The starting design is a 116-residue nanobody directed at a RelE/ParE family toxin from a type II toxin-antitoxin system of Pseudomonadota. All structures and binding outcomes here are computed predictions, not measurements.

Starting design: QLQLVESGGGLVQAGGSLRLSCTASGSTKSMGWFRQGPGKEREFVAVILGGDRLIYYVDSVKGRFTISRDNAKNTLYLQMNSLKSEDTAVYYCAAKSARSPGPDYWGKGTRVTVSS

Target: MWTQGGRRGCRPTKSCAAFANASPPPRRPVRISVSSEAQADFDAALDWYLGELAFDAADRFADAFERALTQLQSFPEMGSIGRYRTRVFILPTFPYSLIYRVSPDSVRIIALAHHARRPGYWAGRR

The two are predicted to dock like this:
């Protein structure tokens, strides 16, 4: 996204104004990819909820994950700046965060990290 | 009140096949199969989440079991092939009503016995 770098936020003191007299550049959804390690993280988390017979929680967790991917595709810089050149997006109501990196035309999810795990265990992932 | 009725259980030889059905009394969103073997805790087997968006299997049944549903009949299926003795269990259907939020609903189960 060319409109601003770093964190995505809309505050009264930052420019959220409509761009009334200029056509903004065409906004393209960035490509989003999920690494094999991040997919395994998701599968393990889902298996855990299902193993606890928490069918409702498993359903809401899968939905939260997919919604998060859609949001990051639209707003790649929405997550907080993290360690090791990553960004962090917390899944609402679940103790998991998407760990991801932003490129000019893509978002790559490299981990789905449970909040109780050691921060940065994903540091070697690509 | 959503009711789930399982059928299709029975006695089958190892290596054989069986098809389980679960008919719901109304529209459902997510559905799944769970099982409880003798002396074991209940475990998930296969689920369809998000109104057919995601299908997941426990590792021990991948490649052998296929979950599917017919929404016109409010029926969930589990095709079980290459059955093993460790698949012996009571199989339970679970579902979420299409009217959300609400509790999970469970059937009474159908018994599958795999003999060697």
């Amino acid at each position: 996204m060319w409109t601003q770098g770093g964190r995505r936020g809309c505050r009264p003191t930052k420019s959220c104004a409509a761009f009334a007299n200029a056509s903004p550049p065409p906004r393209r959804p960035v490509r989003i990819s999920v690494s094999s390690e991040a997919q395994a993280d998701f599968d393990a988390a889902l298996d855990w909820y299902l193993g606890e017979l928490a069918f409702d929680a498993a359903d809401r967790f899968a939905d939260a994950f997919e919604r998060a991917l859609t949001q990051l595709q639209s707003f790649p810089e929405m997550g907080s700046i993290g360690r090791y050149r990553t960004r962090v997006f917390i899944l609402p109501t679940f103790p998991y965060s998407l760990i991801y990196r932003v490129s000019p035309d893509s978002v790559r999810i490299i981990a789905l990290a449970h909040h109780a795990r050691r921060p940065g265990y994903w540091a070697g992932r690509r | 009140q959503l009711q789930l009725v399982e059928s299709g259980g029975g006695l089958v030889q190892a290596g054989g096949s069986l098809r389980l059905s679960c008919t719901a009394s109304g529209s459902t969103k997510s559905m799944g199969w769970f099982r409880q073997g003798p002396g074991k805790e209940r475990e998930f087997v296969a689920v369809i989440l998000g109104g057919d968006r995601l299908i997941y299997y426990v590792d021990s049944v991948k490649g052998r079991f296929t979950i599917s549903r017919d929404n016109a009949k409010n029926t969930l299926y589990l095709q079980m092939n290459s059955l093993k003795s460790e698949d012996t269990a009571v199989y339970y259907c679970a579902a979420k009503s299409a009217r959300s939020p609400g509790p999970d609903y469970w059937g009474k189960g159908t018994r599958v016995t795999v003999s060697s």

Numbering runs sequentially along each chain, without an antibody scheme. The nanobody sits on a mostly helical surface. Its Phe34, Phe44, Val47 and Leu49 cover a hydrophobic patch formed by target Leu46, Leu50, Leu53 and Phe55. Alongside, binder Lys29, Arg53 and Lys96 form salt bridges with target Asp59, Glu66 and Asp56, respectively. Every replacement is in the binder, and each mutant is built from and compared with the current lead, the best design so far.

What happens when L49K exchanges leucine for lysine?

Result: The mutant underperforms in silico and is set aside. Leu49 rests against target Leu46, Phe55, Asp59 and Ala62, whereas the lysine mutant cannot be placed reliably. This largely nonpolar site probably accommodates a charge poorly, even with an aspartate nearby.

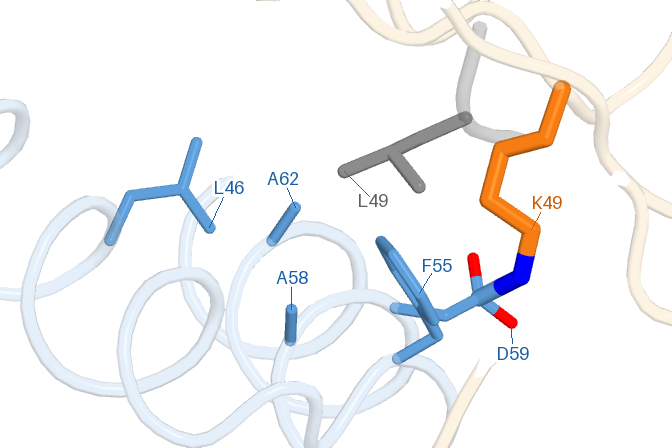
L49K with target Leu46, Phe55, Ala58, Asp59 and Ala62; close-ups show the old side chain gray, the new one orange and target residues blue. In every panel, a dashed line is a polar contact in that particular model; some don't hold up in repeat predictions, and the text doesn't count them.

How does V47Y, from valine to tyrosine, fare?

Result: The predicted effect is negative, so valine stays. Val47 touches target Leu50 and Phe55, and no dependable binding arrangement emerges with tyrosine. The ring may be too large for the space.

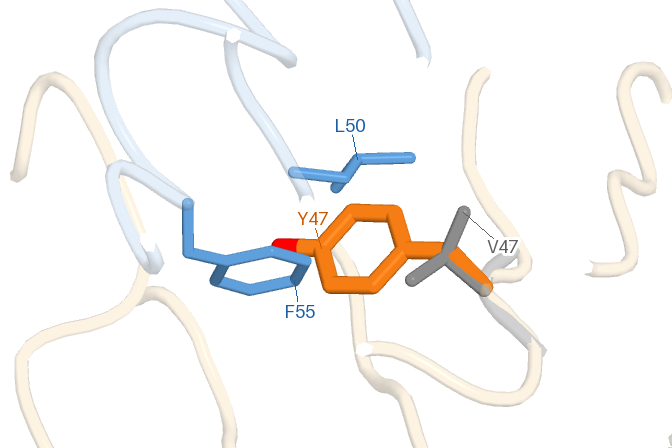
V47Y laid onto the earlier design's pose, with target Leu50 and Phe55.

What does K96R, trading one positive side chain for another, do?

Result: It outperforms the starting design in silico and becomes the current lead. Arg96 keeps lysine's contact with target Phe55 and its salt bridge to Asp56, and adds a bridge to Asp59. Arginine's broad charged tip plausibly spans these acids more easily.

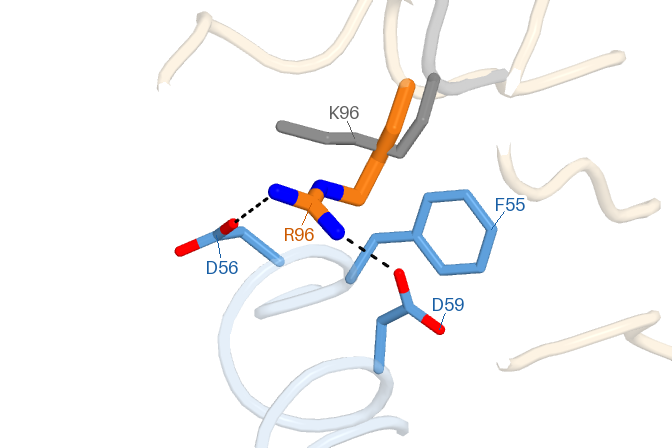
K96R with target Phe55, Asp56 and Asp59.

What follows when K29Q+R96T introduces neutral polar residues?

Result: The pair is predicted to be harmful and is dropped. In the current lead, Lys29 pairs with target Asp59 and Asp63, and Arg96 with target Asp56 and Asp59. The mutant's placement is uncertain. Lost charge pairing could be responsible, but neither replacement can be blamed individually.

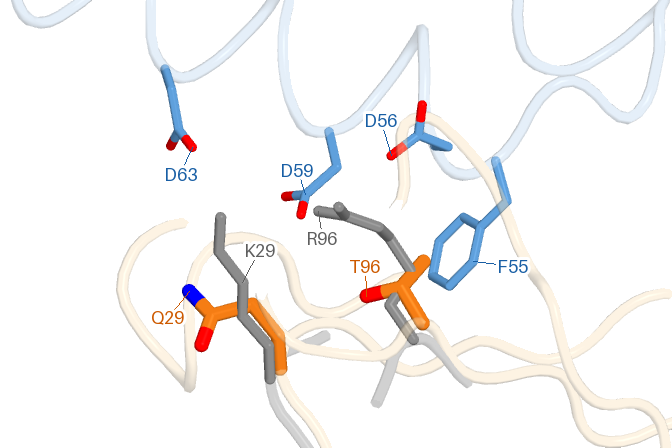
K29Q+R96T laid onto the earlier design's pose, with target Phe55, Asp56, Asp59 and Asp63.

How does the design respond to S30N, from serine to asparagine?

Result: It underperforms by a wide margin in silico. Ser30 hydrogen-bonds to target Asp59. Asparagine can also donate hydrogen bonds, yet gives no convincing complex, suggesting that serine's short reach matters.

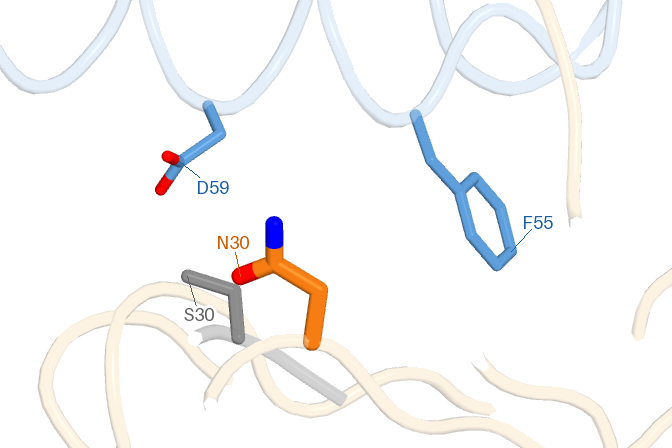
S30N with target Phe55 and Asp59.

What about lysine at the same position, S30K?

Result: The predicted effect is strongly negative, and Ser30 remains. Lysine might in principle replace the hydrogen bond to target Asp59 with a salt bridge, but no reliable pose appears. As with asparagine, lack of room is a likely cause.

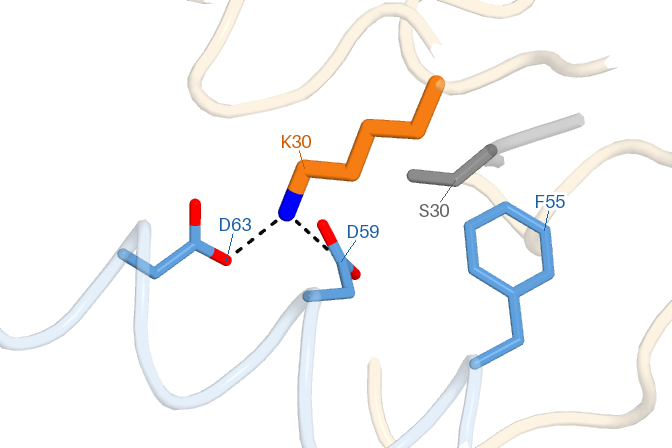
S30K with target Phe55, Asp59 and Asp63.

What does reversing a charge with D104R do?

Result: It is predicted to be very harmful and is discarded. Asp104 lies against target Phe55 and hydrogen-bonds to the backbone of target Asp56, while the arginine mutant has no trustworthy placement. A short hydrogen-bond acceptor may matter more here than attraction to an acidic surface.

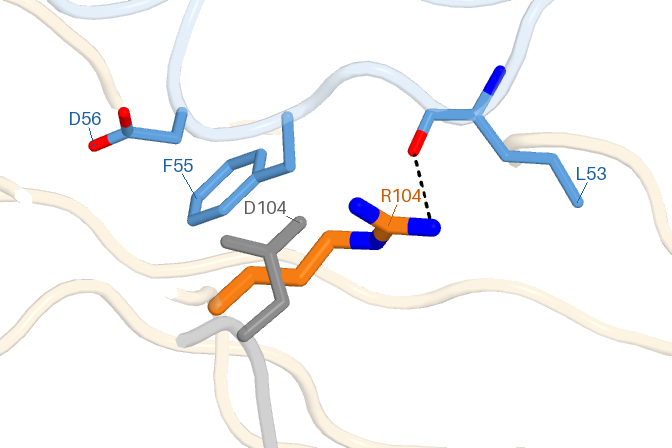
D104R with target Leu53, Phe55 and Asp56.

How does adding a side chain with G32L turn out?

Result: The mutant underperforms badly in silico, so glycine stays. Gly32 only grazes target Phe55, and with leucine the complex is poorly defined. Glycine probably leaves space that the target's ring needs.

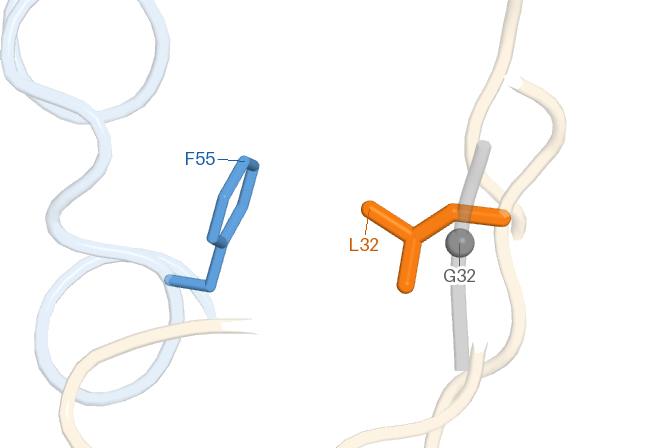
G32L with target Phe55.

What comes of P103G, from proline to glycine in the third binding loop?

Result: It is predicted to be helpful and is carried forward. Pro103 has no consistent target contact, and Gly103 merely brushes target Asp56. However, neighboring Asp104 gains a hydrogen bond to the backbone of target Phe55, and binder Arg96 now touches target Arg60. A more flexible loop may let these residues settle differently.

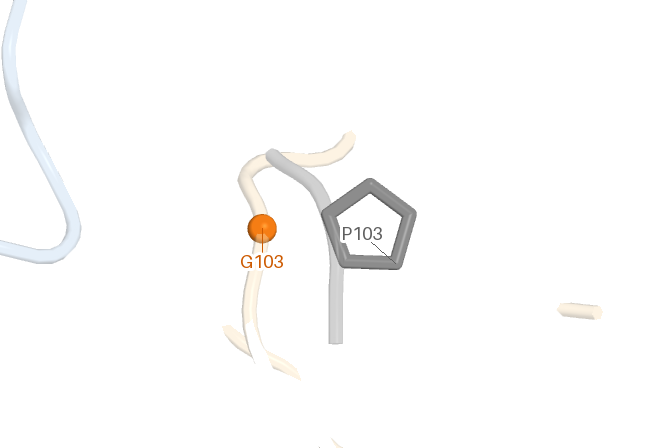
P103G, with no target residue close enough to be drawn.

What is the effect of G50T, from glycine to threonine?

Result: The predicted effect is positive, making this the current lead. Thr50 preserves the backbone hydrogen bond to target Asp59 and adds side-chain contact with target Ala62, Asp63 and Glu66. Binder Arg96 also gains a salt bridge to Asp63. The compact, polar threonine appears to fill unused space along the helix.

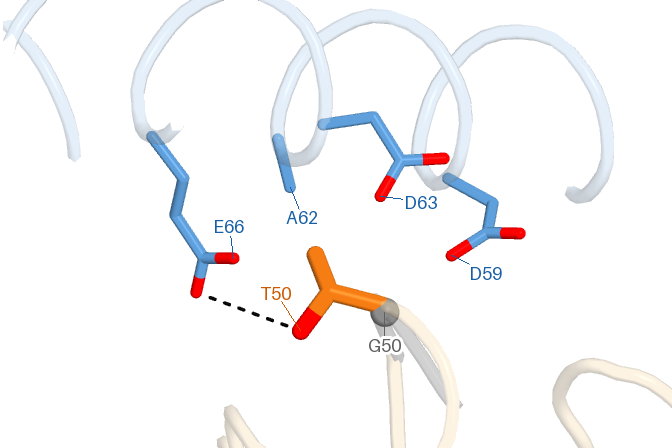
G50T with target Asp59, Ala62, Asp63 and Glu66.

How does L54V+R96N, which shortens two side chains, compare?

Result: It outperforms the current lead in silico, and both replacements are kept. Leu54 contacts target Phe42, whereas Val54 only skims target Trp2 and Glu66. Asn96 stays against target Phe55 and trades arginine's salt bridges for hydrogen bonds to target Asp56 and Asp59, also removing a positive charge near target Arg60. Binder Leu49 now reaches target Ala58, and the backbone of binder Gly102 hydrogen-bonds to Asp56. This comparison alone cannot divide the credit.

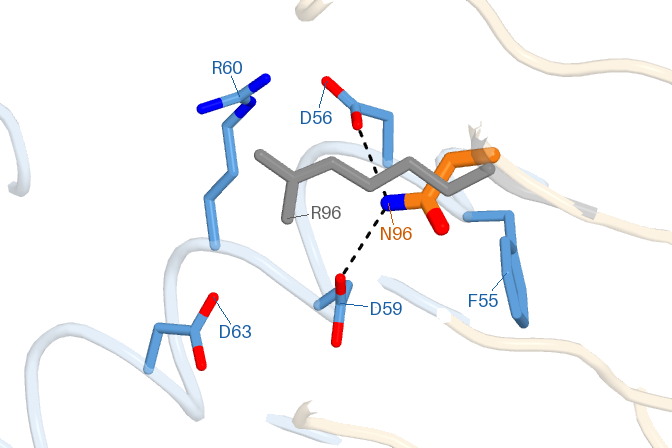
R96N with target Phe55, Asp56, Asp59, Arg60 and Asp63.

What happens if N96R restores arginine while Val54 remains?

Result: The predicted effect is sharply negative, so Asn96 stays. Arg96 again forms salt bridges with target Asp56 and Asp59, but binder Gly102 loses its backbone hydrogen bond to Asp56. This isolates asparagine as the preferred residue in this background. Although arginine ranks above lysine earlier, a compact amide may suit the surrounding loop better still.

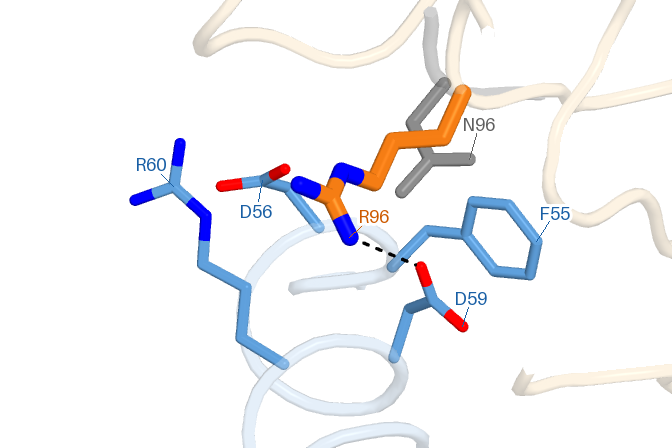
N96R with target Phe55, Asp56, Asp59 and Arg60.

What does trimming valine with V47A do?

Result: It is predicted to be harmless but offers no gain, and the current lead stands. Ala47 keeps contact with target Phe55 and loses target Leu50, which binder Phe34 picks up, perhaps in compensation. Binder Leu49 and Thr50 lose contact with target Ala58 and Glu66, respectively. Position 47 seems to tolerate shrinking better than enlargement.

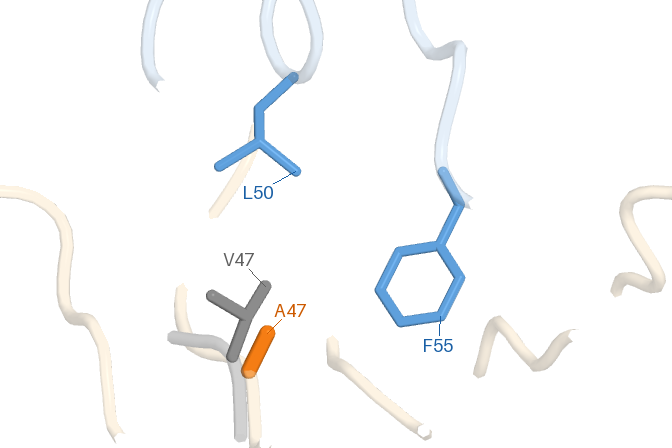
V47A with target Leu50 and Phe55.

How does T50N+P101Q, with its two amide side chains, perform?

Result: The predicted effect is neutral, and neither is adopted. Asn50 retains the backbone bond to target Asp59 and hydrogen-bonds to target Asp63, where threonine bonds to Glu66. Gln101 loses proline's faint contact with target Asp56. The links from binder Arg53 to Asp63 and binder Gly102 to Asp56 disappear, but so does the close approach of like charges between binder Asp104 and Asp56. These changes may offset one another.

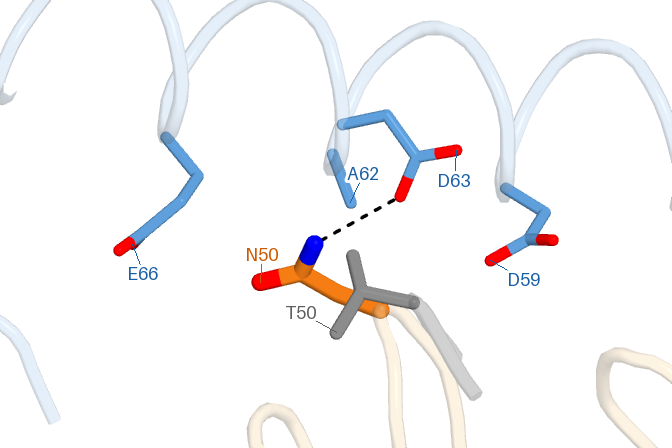
T50N with target Asp59, Ala62, Asp63 and Glu66.

What comes of introducing tyrosine and arginine with L49Y+Y56R?

Result: The mutant greatly underperforms in silico and is set aside. Leu49 nestles into the hydrophobic patch, while binder Tyr56 lies along target Asp43, Leu46, Asp47 and Leu50, hydrogen-bonding to Asp47 and the Asp43 backbone. No credible pose survives the double replacement. Crowding at 49, loss of the ring at 56, or both could explain it.

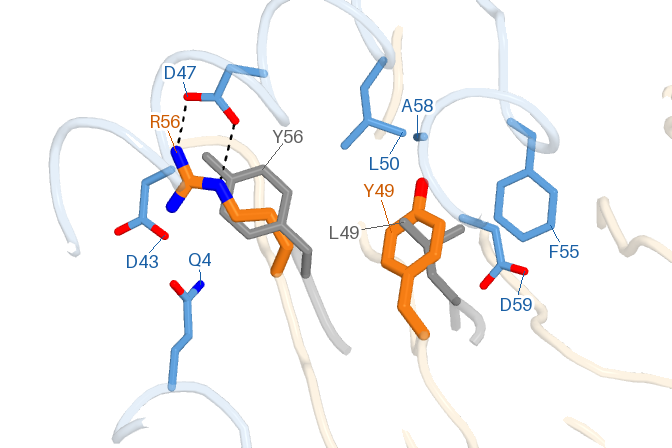
L49Y+Y56R with target Gln4, Asp43, Asp47, Leu50, Phe55, Ala58 and Asp59.

How does G102Y, from glycine to tyrosine, fare?

Result: It roughly matches the current lead in silico and is not retained. Glycine's backbone hydrogen bond to target Asp56 gives way to glancing contacts with target Asp56 and Arg60. Meanwhile, binder Asn96 settles against target Asp59, and the charge of binder Asp104 is no longer close to Asp56, possibly balancing the loss. The Gly102 bond thus seems dispensable, and may not by itself explain the N96R outcome.

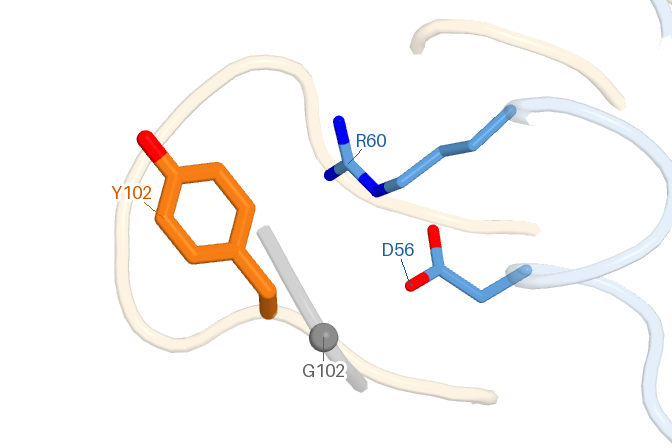
G102Y with target Asp56 and Arg60.

What happens when T50K exchanges threonine for lysine?

Result: The replacement is predicted to be highly harmful, so Thr50 stays. Lys50 touches the same residues and turns the hydrogen bond with target Glu66 into a salt bridge. However, binder Leu49 loses target Ala58 and Ala62, and binder Arg53 loses its bridge to target Asp63. The long, charged chain may disturb its neighbors more than threonine or asparagine does.

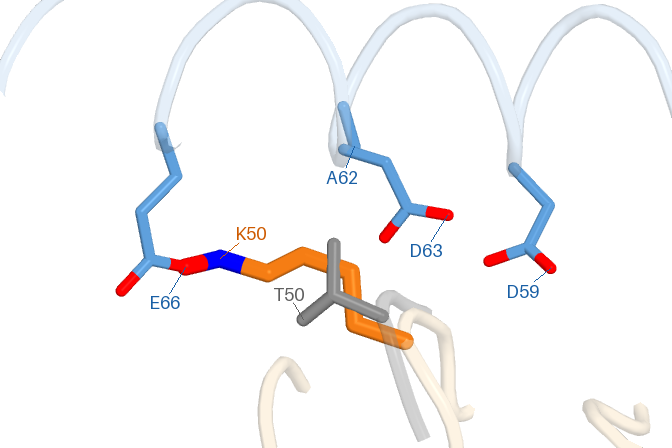
T50K with target Asp59, Ala62, Asp63 and Glu66.

What does an aromatic ring introduced by V54Y change?

Result: Predicted performance is about the same, and valine is kept. Val54 scarcely reaches the target, while Tyr54 lies against target Trp2, Phe42 and Leu46 and hydrogen-bonds to target Gln39 and Asp43. Losses elsewhere may cancel this gain: binder Leu49 leaves target Ala58, Thr50 loses its hydrogen bond to target Glu66, and Arg53 its bridge to target Asp63.

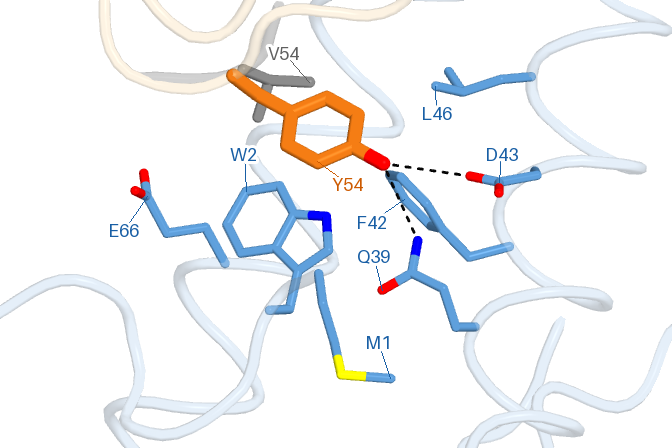
V54Y with target Met1, Trp2, Gln39, Phe42, Asp43, Leu46 and Glu66.

The best design overall carries G50T+L54V+K96N+P103G and far outperforms the start in silico, with a confidently predicted interface.

Final design: QLQLVESGGGLVQAGGSLRLSCTASGSTKSMGWFRQGPGKEREFVAVILTGDRVIYYVDSVKGRFTISRDNAKNTLYLQMNSLKSEDTAVYYCAANSARSPGGDYWGKGTRVTVSS

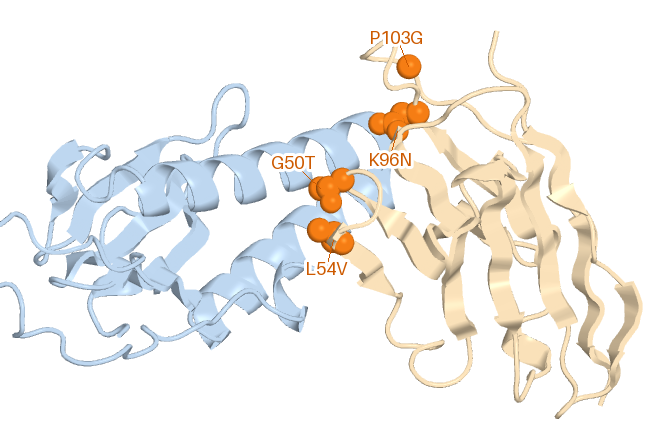
The whole final complex, with the target pale blue, the binder pale orange and side chains that differ from the start as orange spheres.

The predictions favor a binder that covers the patch around target Phe55 with closely fitting nonpolar side chains: Phe34, Phe44, Leu49 and valine or alanine at 47, with Gly32 apparently leaving room. Binder Tyr56 extends this surface toward target Asp43 and Asp47, although its contribution is never tested alone.

Along the acidic stretch of target Asp56, Asp59, Asp63 and Glu66, they favor compact hydrogen-bonding residues, namely binder Ser30, Thr50 and Asn96, flanked by salt bridges from binder Lys29 and Arg53. In the binder's third loop, glycine is preferred to proline at 103, beside an Asp104 that bonds to the target backbone. Binder positions 54 and 102 accept tyrosine without gain.

The replacements to avoid are bulky residues at binder positions 30, 32 and 47, lysine at 49 or 50, and arginine at 104 or in place of Asn96. Acidic as this surface is, predicted binding appears to depend more on local fit than on added positive charge.